Side-chain substitutions in a minibinder against an MmcQ/YjbR family protein

The target was an MmcQ/YjbR family DNA-binding protein from Bacillota. Its site combined strands carrying nonpolar residues and lysines with loops presenting a phenylalanine and a histidine.

Target sequence: MNKKELAAHCLTQTGAREDYPFGPDPLVMKVASKMFALISDEGGFDNIALKCEPETAYLLRQQYAAVKPGYHLNKQHWNTVVMDGTVPDEEIRAMIDHSYALVARKLTRAEKQSLGL

Starting binder, 65 residues: SRRRTEARLRRKDRGEKKFRKKRARLERRIAKAEKAGSAEAAVLKRELSIAMERFLKEYERLEDQ

A model of the two together, with the target as the first chain:
């Protein structure tokens, strides 16, 4: 998947929106005020940072060389997935869906009600 | 409350503007150092990486309030 395809999948999530809080890179995917994905081409490859439970994040890094500790982020809770072709697209989409779900669960009651969640 | 939400958003907005300004300045210096073949480019890239990490940590912290 490339940056456009990654962003398109993120935007399928209820209430997902694009933002550029730090400049043209990274593209930040948010639900309400919370980040659930950061899409970048830092390091020469398209990549996406995604939230994950610490144990699952560690296991994914063991399973895939393209899964690295989140660039610039809390390494326990964020993985960066490099788009080098070695992680199946279906797995990448599942990781995006999981990151969104983790972040959406932590929204306030008012935010959830506003978004229909 | 509306007041707390507004204050949090203002802090995030100020932080965003401050970081974008610092990033633009560092990127200009990096480009100049690279053209000159200067070892300063590597130092400045490290400074930019540290600044990004610091701002992303603060940005996420403000999300959780």
């Amino acid at each position: 998947m490339n940056k456009k395809e990654l962003a398109a999948h993120c935007l399928t999530q209820t209430g997902a929106r694009e933002d550029y809080p730090f400049g043209p890179d990274p593209l930040v995917m948010k639900v309400a005020s919370k980040m659930f994905a950061l899409i970048s081409d830092e390091g020469g490859f398209d990549n996406i940072a995604l939230k994950c439970e610490p144990e699952t994040a560690y296991l994914l890094r063991q399973q895939y060389a393209a899964v690295k500790p989140g660039y610039h982020l809390n390494k326990q809770h964020w993985n960066t997935v490099v788009m080098d072709g070695t992680v199946p697209d279906e797995e990448i989409r599942a990781m995006i869906d999981h990151s969104y779900a983790l972040v959406a669960r932590k929204l306030t009651r008012a935010e959830k009600q506003s978004l229909g969640l | 409350s509306r007041r707390r939400t507004e204050a949090r958003l203002r802090r995030k907005d100020r932080g965003e503007k401050k970081f974008r300004k610092k990033r633009a300045r560092l990127e200009r210096r990096i480009a100049k150092a690279e053209k000159a073949g200067s070892a300063e480019a590597a130092v400045l890239k490290r400074e930019l990486s540290i600044a990004m990490e610091r701002f992303l940590k603060e940005y996420e912290r403000l999300e959780d309030q």

The binder's first helix lay along the target loop from P21 to D25. Its second helix reached across target F22, M35 and L38 to H72 and L73, and ended near target K34, K51 and W78. All structures here were modeled, so every effect on binding should be read as a prediction, not a measurement. Each mutant was made from, and compared with, the best design up to that point, called the current lead.

The first mutant carried Y59L in the second helix, where the tyrosine touched target P21, F22, K30 and M35 and hydrogen-bonded to K30. It was expected to bind about as well as the start, which remained the current lead. Leucine kept only the M35 contact, and the contacts did not explain why so much could be lost at no clear cost.

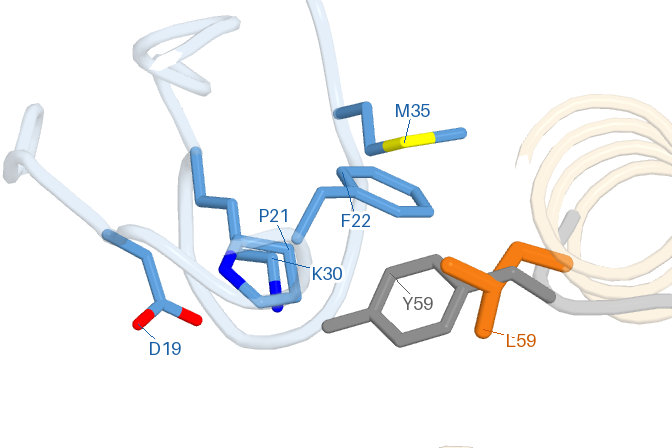
Y59L is shown with the old side chain in gray, the new one in orange, and target D19, P21, F22, K30 and M35 in blue. Each close-up shows one of several predicted models, with close polar atoms joined by dashes; the description keeps to bonds found in a majority of the models.

L56I changed a second-helix leucine that sat among target F22, M35, L38, H72 and L73. This mutant was expected to be a stronger binder and became the current lead. Isoleucine retained F22, H72 and L73. Elsewhere, binder E16 gained a salt bridge to target K30 and binder K57 met H72, while binder D64 lost its bridge to K34. Isoleucine branches closer to the backbone than leucine, which may have seated the helix differently.

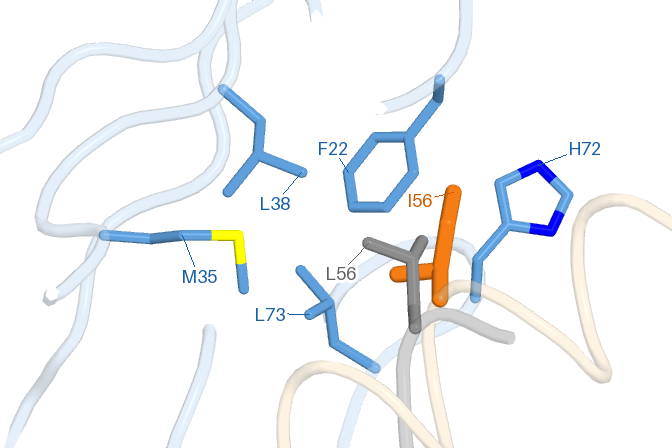
Binder substitution L56I is shown among target F22, M35, L38, H72 and L73.

One helical turn along, E60N replaced a glutamate that touched target M35, L73 and W78 and hydrogen-bonded to W78 and the N74 backbone. The prediction was a weaker binder, so E60 stayed. Asparagine kept the same packing partners but made neither hydrogen bond, suggesting that the position benefited from the reach or charge of glutamate.

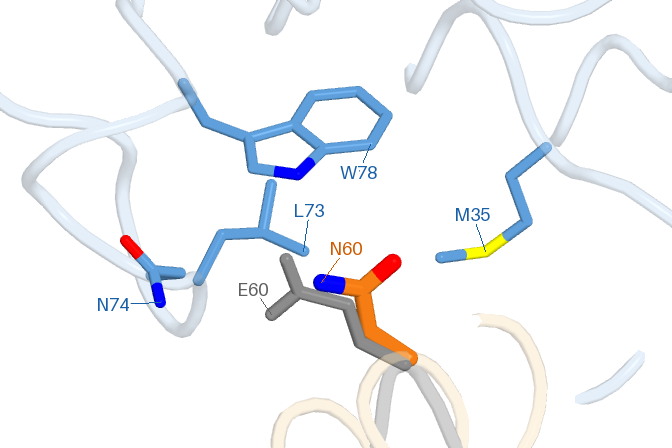
Binder substitution E60N is shown beside target M35, L73, N74 and W78.

F55L altered a second-helix phenylalanine that rested against target F22. A stronger binder was expected, and the substitution was carried forward. Leucine still touched F22, and binder E53 gained a hydrogen bond to target H72, although binder R23 lost its bonds to the loop backbone. The smaller side chain may have fitted more easily beside F22, but the contacts gave no clear reason.

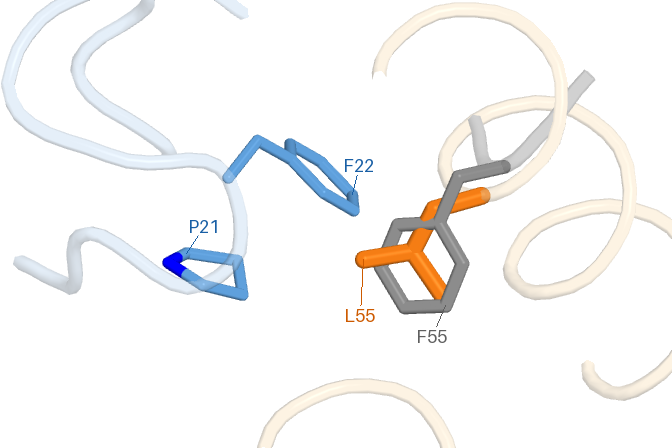
Binder substitution F55L is shown next to target P21 and F22.

The next mutant combined E16A in the first helix with K57Q in the second. The glutamate had touched target P21, and the lysine target H72. Together they were expected to make a stronger binder, which became the current lead. Alanine kept the P21 contact, glutamine only grazed H72, and binder R20 settled against P21 and F22, with a hydrogen bond to the P21 backbone. A small residue at 16 may have let the loop approach, though neither substitution was tested alone.

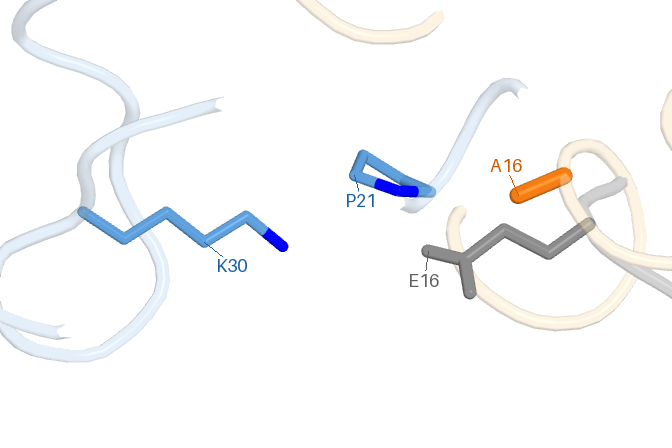
Binder substitution E16A is shown with target P21 and K30.

A16F then put an aromatic ring in place of the methyl group touching target P21. The result was expected to be a much weaker binder, and alanine was retained. Phenylalanine met F22 instead of P21, binder K12 lost its hydrogen bond to the target S33 backbone, and the salt bridges of binder E60 and D64 rearranged. The ring was probably too bulky to lie against the proline without shifting the binder.

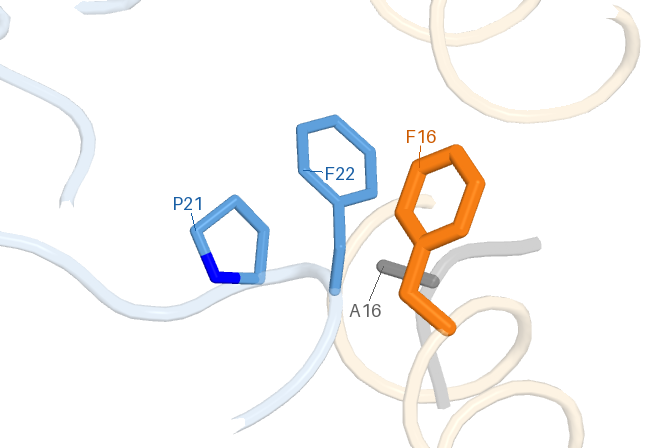
Binder substitution A16F is shown beside target P21 and F22.

E53S and E63G were made together in the second helix. E53 had leaned on target H72, while E63 had touched target K34 and M35 and formed backbone-mediated hydrogen bonds with them. This mutant was expected to be a stronger binder, and both substitutions were kept. Serine hydrogen-bonded to H72, and the glycine backbone bonded to target S33. Binder Q57 also engaged H72 and its backbone, and I56 reached target L38. Shorter side chains may have let the helix sit closer, but their separate contributions were unknown.

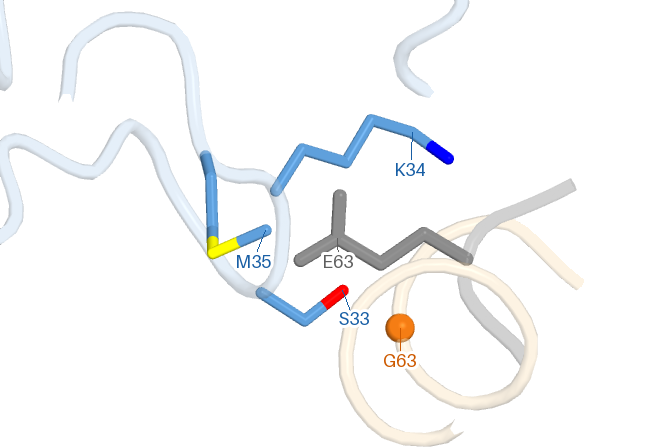
Binder substitution E63G is shown with target S33, K34 and M35.

Another mutant paired I56V with D64I. I56 lay among target F22, L38, H72 and L73, and D64, at the end of the same helix, formed salt bridges with target K34 and K51 and a backbone hydrogen bond to K34. Expected to be a weaker binder, it was set aside. Valine no longer reached L38, and I64 merely brushed K34. Reduced packing, lost charge pairing or both could have been responsible.

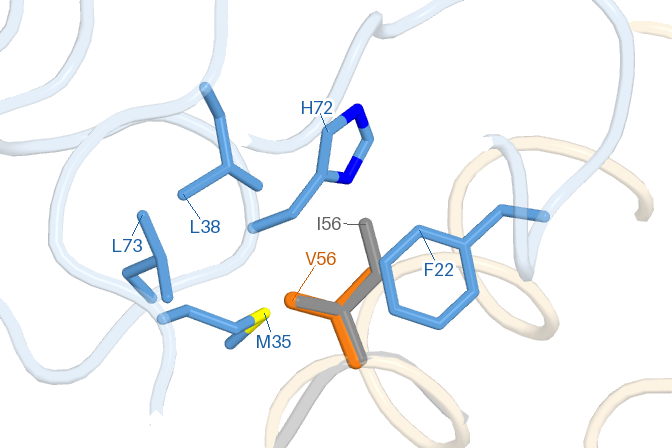
Binder substitution I56V is shown among target F22, M35, L38, H72 and L73.

S49T added a methyl group to a second-helix serine that scarcely reached target H72. Predicted binding was essentially unchanged, and the current lead stood. Threonine made the same glancing contact, as might be anticipated at the rim of an interface.

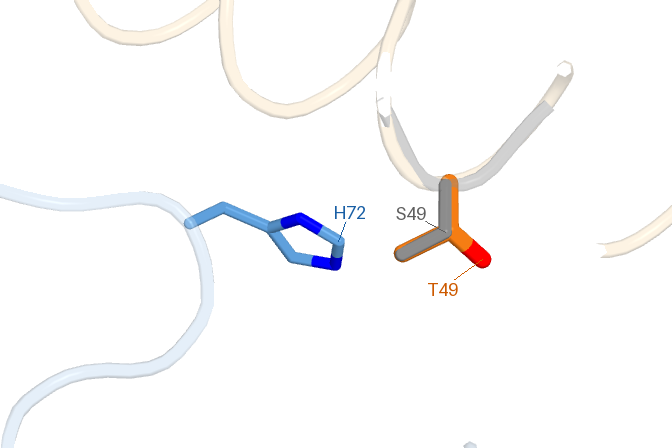
Binder substitution S49T is shown near target H72.

R23F and S53L changed one residue in each helix. R23 had hydrogen-bonded to the backbone of target F22 and D25, and S53 to target H72. The pair was expected to give a far weaker binder and was dropped. The modeled complex had no reliable arrangement, so new contacts could not be described. Neither new side chain could form the old hydrogen bonds, a plausible cause that could not be assigned to one position.

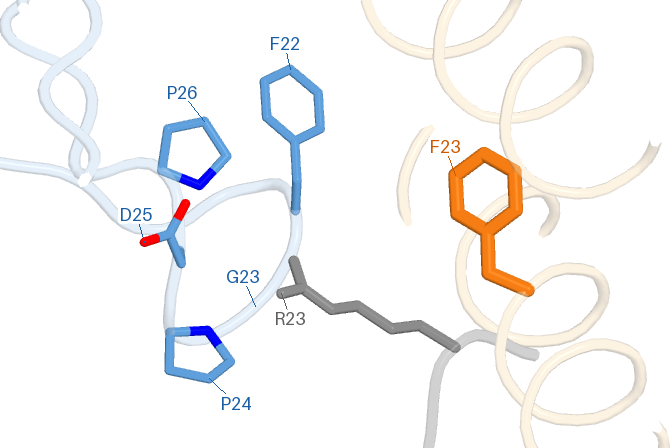
Binder substitution R23F is shown with the target loop from F22 to P26.

S53Y came with D64Q, replacing the serine bonded to target H72 and the aspartate paired with target K34 and K51. A much weaker binder was predicted, and neither was adopted. Tyrosine touched H72 without a hydrogen bond, binder Q57 lost its packing against H72, and Q64 only skimmed the lysines. Crowding near the histidine was one possible cause, and the lost salt bridges may have added to it.

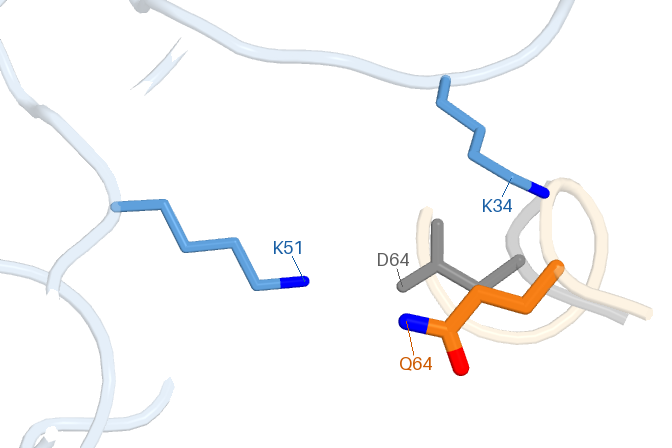
Binder substitution D64Q is shown with target K34 and K51.

I56Y and D64Y introduced tyrosines at the position facing target F22, L38, H72 and L73 and at the one bridging to K34 and K51. This mutant was expected to be a comparable binder and did not replace the current lead. Y56 kept the isoleucine's partners and added target P26, while binder Q57 stopped packing against H72. Y64 lay against target K34 and K106 and hydrogen-bonded to K51, so the salt bridges appeared replaceable, at least in this pairing.

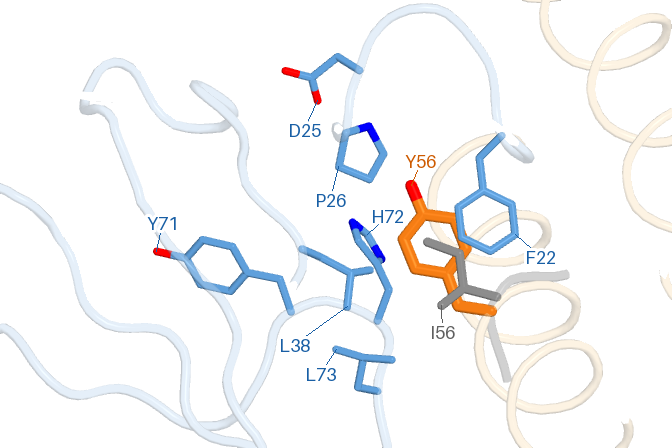
Binder substitution I56Y is shown among target F22, P26, L38, H72 and L73.

In the first helix, R20F replaced an arginine that ran along target P21, F22 and G23 and hydrogen-bonded to the P21 backbone. The mutant was expected to be a far weaker binder, so arginine stayed. Phenylalanine touched only F22, binder A16 lost P21, and binder R23 lost its bond to target D25. The loop seemed to suit a long, flexible hydrogen-bond donor that could follow its exposed backbone.

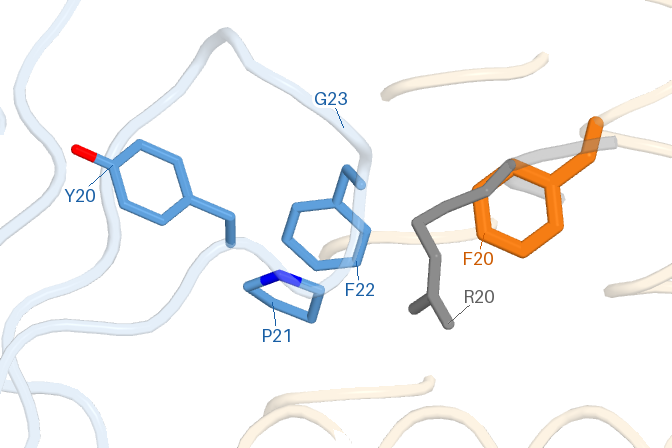
Binder substitution R20F is shown beside target Y20, P21, F22 and G23.

R23W and I56W placed tryptophans where arginine had bonded to the target F22 and D25 backbone and where isoleucine had met F22, L38, H72 and L73. The expectation was a much weaker binder, and the current lead was unchanged. W23 touched F22 without those bonds. W56 spread to target P26, V28 and M35 but left L73, and binder Q57 lost its hold on H72. The wider nonpolar contact apparently did not repay the lost hydrogen bonds, though either substitution could have dominated.

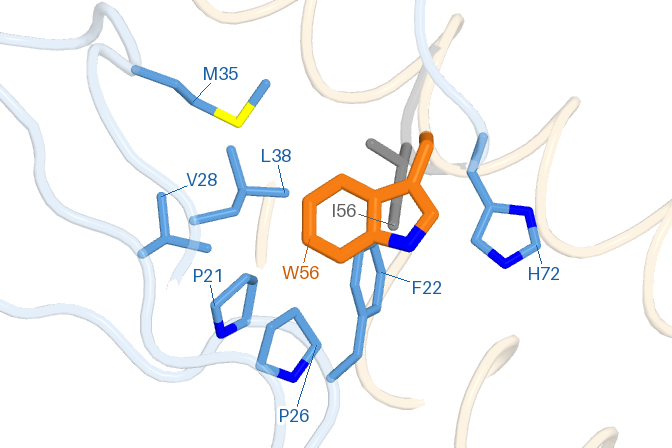
Binder substitution I56W is shown among target F22, P26, V28, M35, L38 and H72.

I56F and Q57I changed neighbors in the second helix. I56 touched target F22, L38, H72 and L73, while Q57 touched H72 and L73 and bonded to the H72 backbone. Binding was expected to stay about the same, and the pair was not kept. Phenylalanine added target P26, I57 retained only L73, and binder S49 gained a backbone hydrogen bond with H72. These gains and losses may have balanced.

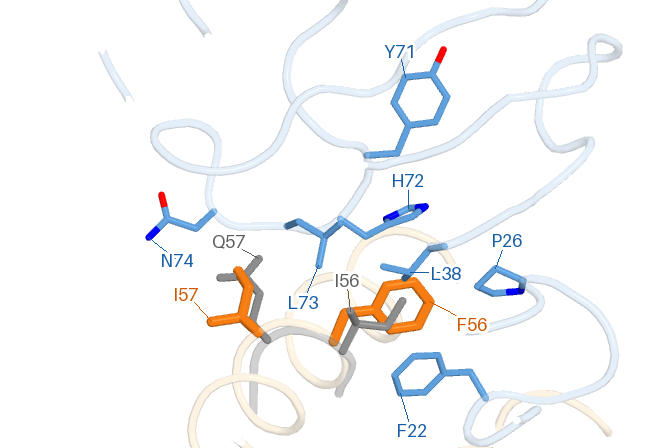
Binder substitutions I56F and Q57I are shown with target F22, P26, L38, H72 and L73.

I56Y was also made alone, again replacing the isoleucine among target F22, L38, H72 and L73. It was expected to be neither a stronger nor a weaker binder, so isoleucine remained. Tyrosine again reached target P26 while binder Q57 lost its packing against H72, suggesting an even trade. The result also implied that D64Y had been roughly neutral in the earlier pair.

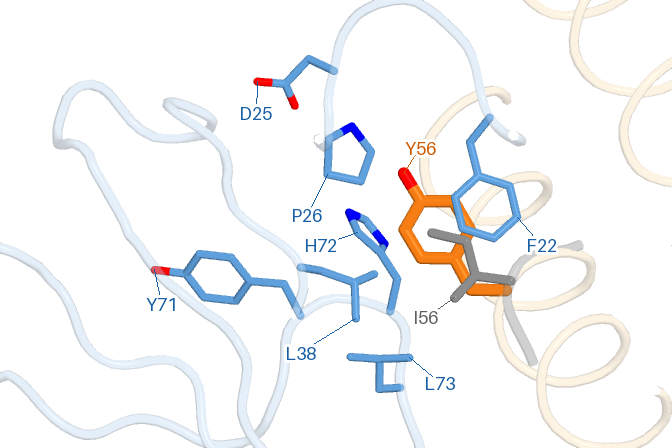
The single binder substitution I56Y is shown with target F22, P26, L38, H72 and L73.

The best design overall carried E16A, E53S, F55L, L56I, K57Q and E63G. It was expected to be a much stronger binder than the start, and its interface was modeled with confidence.

Final binder: SRRRTEARLRRKDRGAKKFRKKRARLERRIAKAEKAGSAEAAVLKRELSIAMSRLIQEYERLGDQ

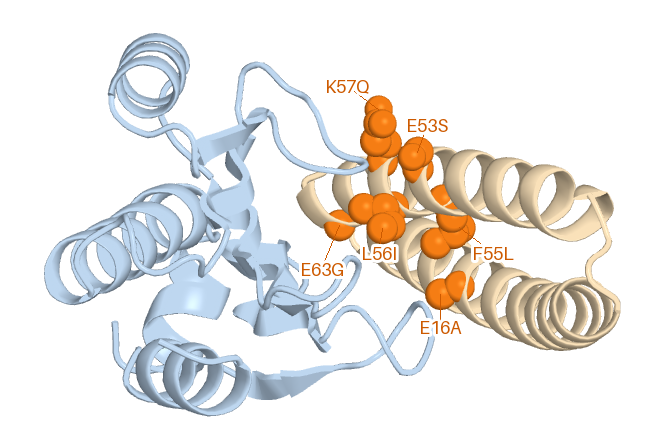
The whole final complex is shown with the target in pale blue, the binder in pale orange, and side chains that differ from the start as orange spheres.

Taken together, the predictions favored a binder that surrounded target F22 with nonpolar side chains and hydrogen-bonded to the nearby loops. On the binder's first helix, that meant a small residue at 16 against target P21, F19 against F22, and arginines at 20 and 23 bonding to the loop backbone. Every mutant with an aromatic residue at 16, 20 or 23 was expected to be a much weaker binder, although position 23 was never changed alone.

On the second helix, the predictions preferred leucine to phenylalanine at 55 and isoleucine to leucine at 56. Tyrosine and phenylalanine were tolerated at 56 without gain, while valine and tryptophan appeared only in pairs predicted to be weaker. Small, polar S53 and uncharged Q57 beside target H72, along with G63 beside S33, belonged to favored pairs. Glutamate was preferred to asparagine at 60, near target W78 and K51, and either aspartate or tyrosine at 64 could engage the target's lysines. Positions 49 and 59 each accepted the one substitution tried. The changes to avoid were chiefly those that traded hydrogen bonds to the target's loops for bulk, as at binder position 20 and, in paired substitutions, at 23 and 53.